Q: The target is the DUF5753 domain-containing protein from Klenkia: MTAPLPAHEVHREHLAEVVPLPVRSTPVVPLALAAELTSVSDKLLWVEYLTLGGTADLERFRAHLQQPDPAAAEHEVVLEALEAVLADEDVPVRVR

The starting nanobody, numbered sequentially along its chain, is: DVQLVESGGGLVQPGGSLRLSCAYSGSGFIIYIMDWYRQAPGKERELVAGIERGGTNYADSTNYADSVKGRFTISRDSAKNTVYLQMNSLKPEDTAVYYCNAYVSVRRRAYDYWGQGTQVTVSS

Modelled complex:
């Protein structure tokens, strides 16, 4: 699918206004799949994690990516970082 | 924007030393990782040394490729906005273009930047 939707559809009138109804849902993917989907390096992802308020160092961050622990303090911010970089890559997902 | 400029490359005999500099400039950024990479003709670019900020104390942590451990030292001088790579006991296999690479936070977003490269040639 390559065609964008008309953004500002106008109301008045016409005609050529039969636009295929977009059905939008944000897929929910597990952390491991999100990590495979992104093209950014783990170093860039770590800096995004820090930017969002993460506190783990790079070694601990990498360990979490390899073996996610939902109870770990860093888990929620790791998910947010993955969502943010994927959104920038035009792959909008939720990560769990 | 962040700009990175490498300097200090040149021709040196085996066993000699060089110090590379990566000067960074710009505004509104925090640098978390500075890496030195190198690329020899016909070879893939490889990580040589890195320096990264630690956790809450921002203490730096360093890492090195096995091929350069004990010979190369990465360091940072924040007052001069510069990261250095001190290269001692140079060997012909250290011949490459050396690049600095920075991972930064700018306006609450993460980016990485590359310098232009500086040539190091180790030859008799």
């Amino acid at each position: 699918m390559t065609a964008p939707l008309p953004a500002h559809e106008v109301h008045r009138e016409h005609l050529a206004e039969v636009v295929p109804l977009p059905v939008r849902s944000t897929p929910v993917v597990p952390l491991a799949l999100a990590a495979e989907l992104t093209s950014v390096s783990d170093k860039l992802l770590w800096v995004e994690y820090l930017t969002l308020g993460g506190t783990a160092d790079l070694e601990r961050f990498r360990a979490h990516l390899q073996q996610p622990d939902p109870a770990a303090a860093e888990h929620e911010v790791v998910l947010e970082a993955l969502e943010a970089v994927l959104a920038d890559e035009d792959v909008p997902v939720r990560v769990r | 924007d962040v700009q990175l400029v490498e300097s200090g490359g040149g021709l040196v005999q085996p066993g000699g030393s060089l110090r590379l500099s990566c000067a960074y400039s710009g505004s509104g950024f925090i640098i978390y990782i500075m890496d030195w990479y190198r690329q020899a003709p016909g070879k893939e670019r490889e990580l040589v040394a890195g320096i990264e900020r630690g956790g809450t104390n921002y203490a730096d942590s360093t890492n090195y490729a096995d091929s350069v451990k004990g010979r190369f030292t990465i360091s940072r001088d924040s007052a001069k906005n510069t990261v250095y790579l001190q290269m001692n006991s140079l060997k012909p296999e250290d011949t490459a273009v050396y690049y600095c690479n920075a991972y930064v936070s700018v306006r609450r977003r993460a980016y990485d930047y590359w310098g232009q490269g500086t040539q190091v040639t180790v030859s008799s």

A: All structures here are computed, and each mutation's effect is inferred from the predicted interface rather than measured.

Q: The first trial makes binder mutations T56→P and Y103→F. T56 in CDR2 has no steady contact, while Y103 in CDR3 rests against target K43 and L44. What happens?

A: The variant is expected to be a much weaker binder, and no reliable pose emerges. Proline may distort CDR2, but the two effects cannot be separated here.

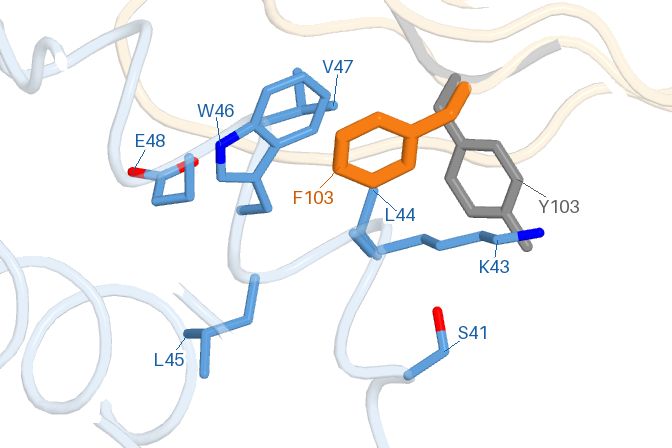
Y103→F overlaid on the baseline pose near target K43 and L44, with the old side chain gray, the new one orange and target residues blue. In every panel, a dashed line is a polar contact in that particular model; the text follows the consensus of the predictions, so the two can differ.

Q: What if those two mutations are joined by E52→R, at a CDR2 residue lying against target L58?

A: Again the prediction is much weaker binding, with no dependable placement. Reversing the charge at 52 does not rescue the pair.

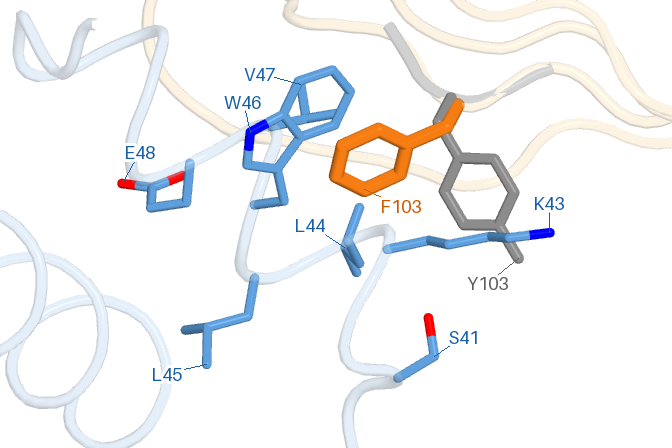
Y103→F overlaid near target K43, L44 and V47.

Q: Next come I33→S, R53→Y and A110→Y. I33 in CDR1 meets target K43 and W46, and R53 grazes W46. A110 in CDR3 nestles against target L44, V47 and E48, with a backbone hydrogen bond to E48.

A: A much weaker binder is expected, and its position is uncertain. Serine gives up nonpolar surface, and tyrosine may be too big for alanine's niche.

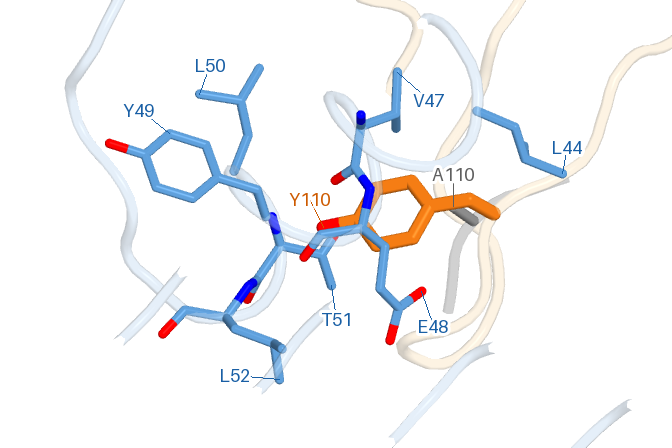
A110→Y overlaid near target L44, V47 and E48.

Q: How about R53→M and Y103→T, replacing the light touch on target W46 and the ring against K43 and L44?

A: This one is expected to be weaker. M53 has no steady contact, T103 meets target K43, L44 and V47, and binder Y37 and N101 gain hydrogen bonds to K43. Those additions may not compensate for the lost ring.

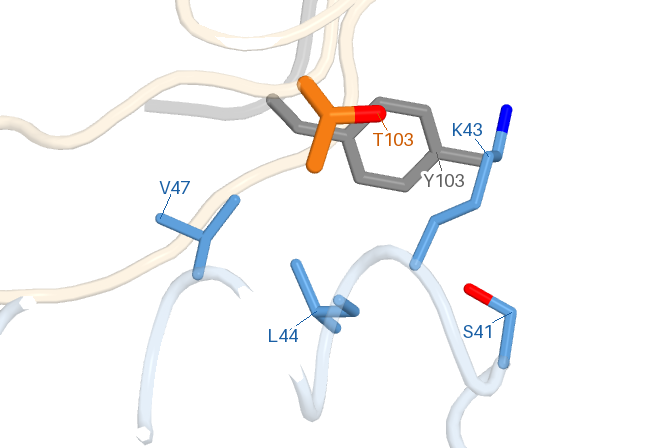
Y103→T beside target K43, L44 and V47.

Q: Now Y32→N, V104→I and D112→M. Y32 in CDR1 covers target V47 and L50, while V104 and D112 in CDR3 only brush V47 and L44, respectively.

A: Predicted binding falls sharply, leaving no trustworthy pose. Small, polar asparagine is plausibly a poor cover for that hydrophobic patch, though the other mutations may contribute.

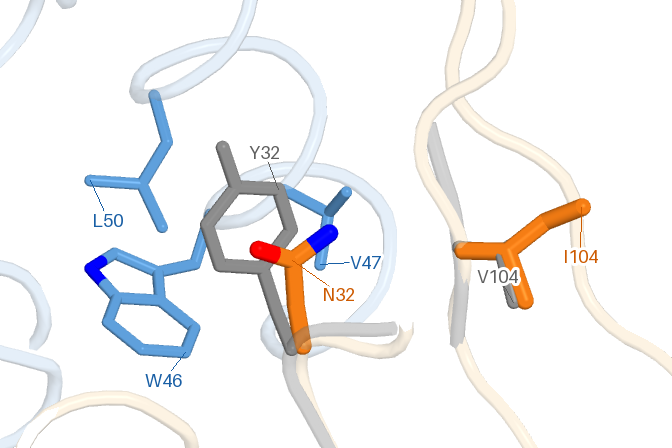
Y32→N and V104→I overlaid near target W46, V47 and L50.

Q: What of Y32→F, I33→V and G55→S? The first two sit on target V47 and L50, and K43 and W46; binder G55 skims target T55.

A: The expectation is a much weaker binder, with no settled pose. The changes are chemically modest, and the contacts do not reveal which matters.

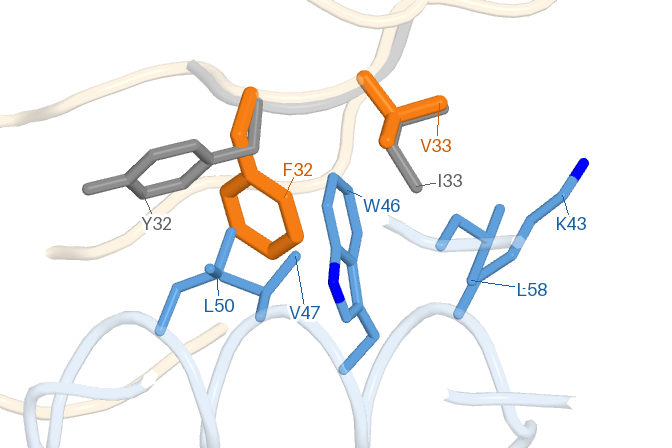
Y32→F and I33→V overlaid near target K43, W46, V47 and L50.

Q: And Y32→R, G55→R and R109→V? Besides the contacts with target V47, L50 and T55, this involves the salt bridge from CDR3's R109 to target D88.

A: It is expected to bind far more weakly and cannot be placed reliably. Valine cannot form that bridge, and a charge at 32 probably suits its nonpolar neighbours poorly.

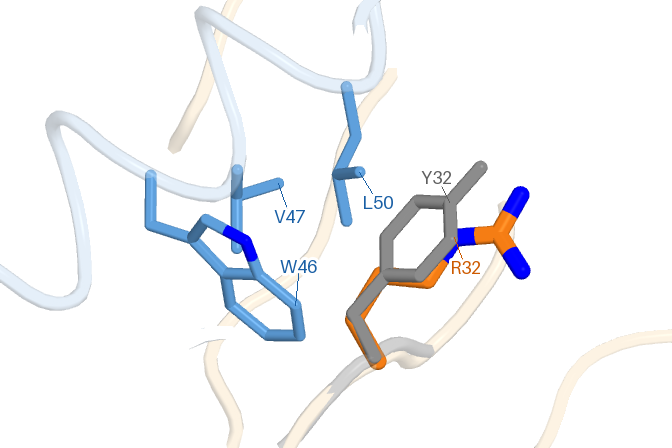
Y32→R overlaid near target W46, V47 and L50.

Q: The next trial has D35→V, R109→D and A110→L. Binder D35 forms a salt bridge with target K43, R109 pairs with D88, and A110 sits against L44, V47 and E48.

A: Much weaker binding is predicted, without a credible pose. Both salt bridges lose their binder partner, and aspartate at 109 may repel target D88.

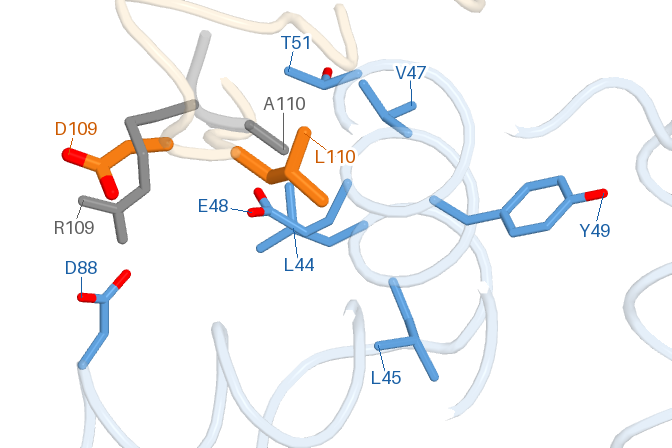
A110→L and R109→D overlaid near target V47, E48 and D88.

Q: What about I33→L, R108→G and A110→F? I33 meets target K43 and W46, R108 in CDR3 grazes E48 and T51, and A110 adjoins L44, V47 and E48.

A: This too is expected to be much weaker, with its pose unresolved. Every larger residue tried at 110 so far accompanies a loss, suggesting crowding, though none comes alone.

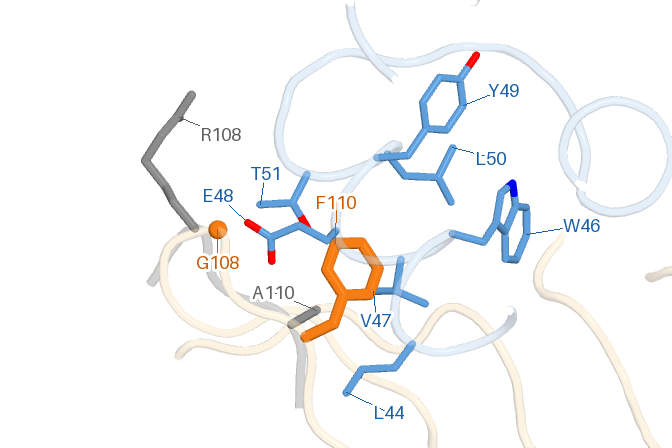
A110→F and R108→G overlaid near target V47, E48 and T51.

Q: Then I33→S, E52→H and Y103→A, where the old residues touch target K43 and W46, L58, and K43 and L44, respectively?

A: The prediction is a much weaker binder. H52 still meets target L58, but S33 hardly reaches K43, A103 retains only K43, and A110 loses its hold on E48. Binder N101 gains a hydrogen bond to K43 and D112 settles against L44, yet these apparently cannot replace the lost nonpolar bulk.

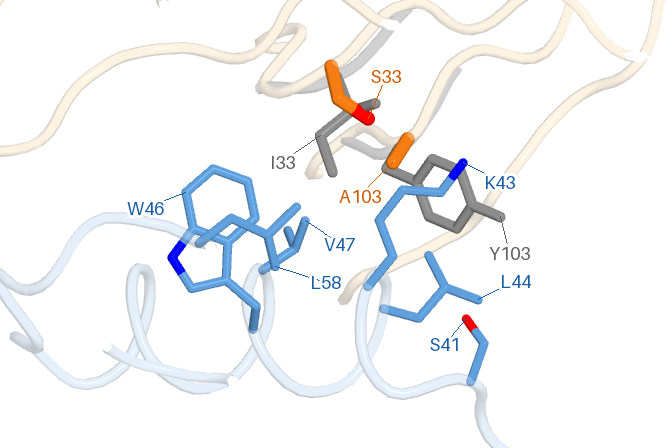
Y103→A and I33→S beside target K43, L44 and W46.

Q: Consider Y32→V, I33→Y and Y103→E, whose original side chains together cover target K43, L44, W46, V47 and L50.

A: Binding is expected to be far weaker, and no convincing pose appears. Losing two rings, adding one elsewhere and putting a charge beside target L44 could each spoil the fit.

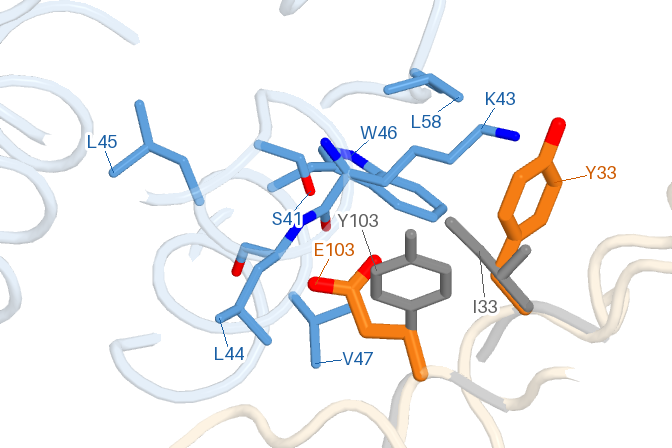
Y103→E and I33→Y overlaid near target K43, L44 and W46.

Q: What happens with Y103→F, R108→G and D112→E? Y103 rests on target K43 and L44, R108 grazes E48 and T51, and D112 brushes L44.

A: This variant is expected to be a much stronger binder, and it becomes the baseline with all three mutations. Each new residue keeps its predecessor's contacts, while binder R109 now also lies against target E48. Phenylalanine preserves the ring, and glycine may let the loop settle, but the credit cannot be divided. Y103→F and R108→G both appear in earlier losses, so their companions there, such as T56→P and A110→F, look more suspect.

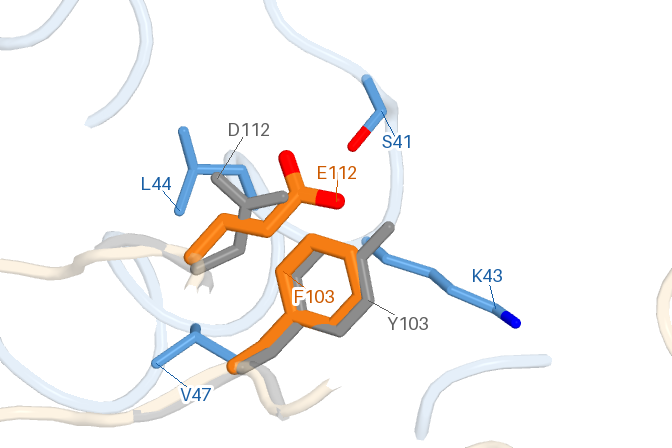
Y103→F and D112→E beside target K43, L44 and V47.

Q: From that baseline come D35→T, S105→T and A110→F. D35 pairs with target K43, S105 in CDR3 hydrogen-bonds to T51, and A110 contacts L44, V47 and E48.

A: A much weaker binder is predicted, with no reliable pose. Threonine at 35 lacks the charge to pair with lysine, and crowding at 110 is again plausible.

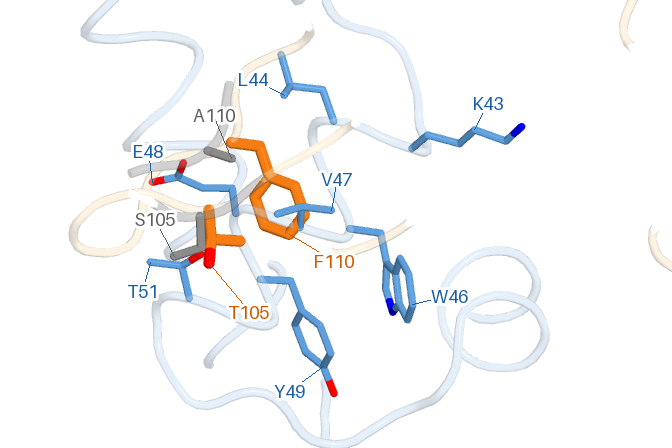
A110→F and S105→T overlaid near target V47, E48 and T51.

Q: How do R53→S and V106→L fare? R53 just reaches target W46, and V106 in CDR3 has no steady contact.

A: The result is expected to be a stronger binder, so both join the baseline. S53 still only grazes target W46 and L106 has no steady partner, so their contacts do not explain the gain.

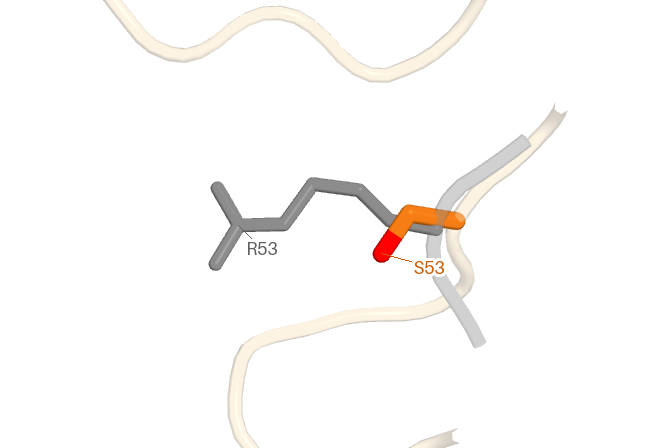
R53→S, with no target residue close enough to be drawn.

Q: Next are I33→L, R109→M and A110→G. I33 meets target K43 and W46, R109 now forms salt bridges with both E48 and D88, and A110 fits against L44, V47 and E48.

A: Much weaker binding is expected. L33 keeps only target K43, M109 scarcely reaches E48 and D88, and G110 retains just the backbone hydrogen bond. Binder S105 loses target T51, and binder E52 nears the like-charged target D57. Binder Y32 gains contact with W46 and Y37 a hydrogen bond to K43, but the missing salt bridges and methyl group probably outweigh these.

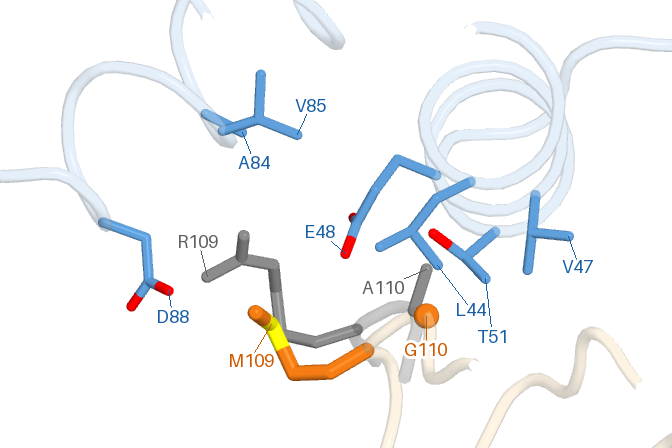
A110→G and R109→M beside target V47, E48 and D88.

Q: And I33→Y, G108→N and R109→W? I33 lies on target K43 and W46, G108 skims E48 and T51, and R109 bridges E48 and D88.

A: The variant is expected to be far weaker, with no dependable placement. Tryptophan cannot supply arginine's charge, and tyrosine may fit poorly at 33.

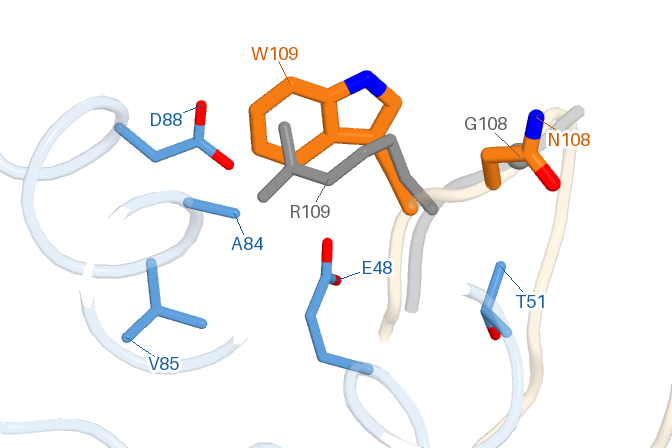
R109→W and G108→N overlaid near target E48, T51 and D88.

Q: Which design is best overall?

A: The baseline carrying R53→S, Y103→F, V106→L, R108→G and D112→E is expected to be a much stronger binder than the start, and its interface is confidently predicted: DVQLVESGGGLVQPGGSLRLSCAYSGSGFIIYIMDWYRQAPGKERELVAGIESGGTNYADSTNYADSVKGRFTISRDSAKNTVYLQMNSLKPEDTAVYYCNAFVSLRGRAYEYWGQGTQVTVSS

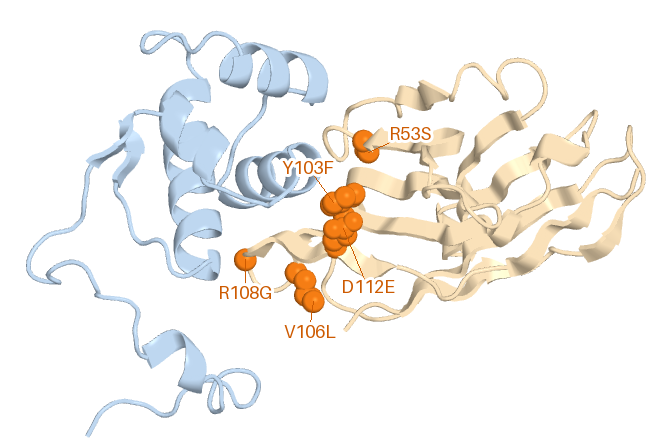
The whole final complex, with the target pale blue, the binder pale orange and side chains that differ from the start as orange spheres.

Q: What does this target want from a binder?

A: The predictions favor nonpolar cover for its helical surface, flanked by complementary charges. Binder Y32 covers target V47 and L50, I33 meets K43 and W46, and an aromatic ring at 103, phenylalanine in the best design, rests on K43 and L44. Alanine at 110 fits against target L44, V47 and E48 while its backbone hydrogen-bonds to E48.

Around these, the predictions favor acidic D35 opposite target K43, basic R109 opposite E48 and D88, and the small hydroxyl side chain of S105 at T51. Binder E52 lies against target W46 and L58. The gains preserve this core and mostly alter its fringe.

They disfavor removing either salt-bridging residue, enlarging or stripping the side chain at 110, losing the ring at 103, replacing Y32 or I33, and proline at 56. Since every trial combines mutations, these preferences are inferences from patterns.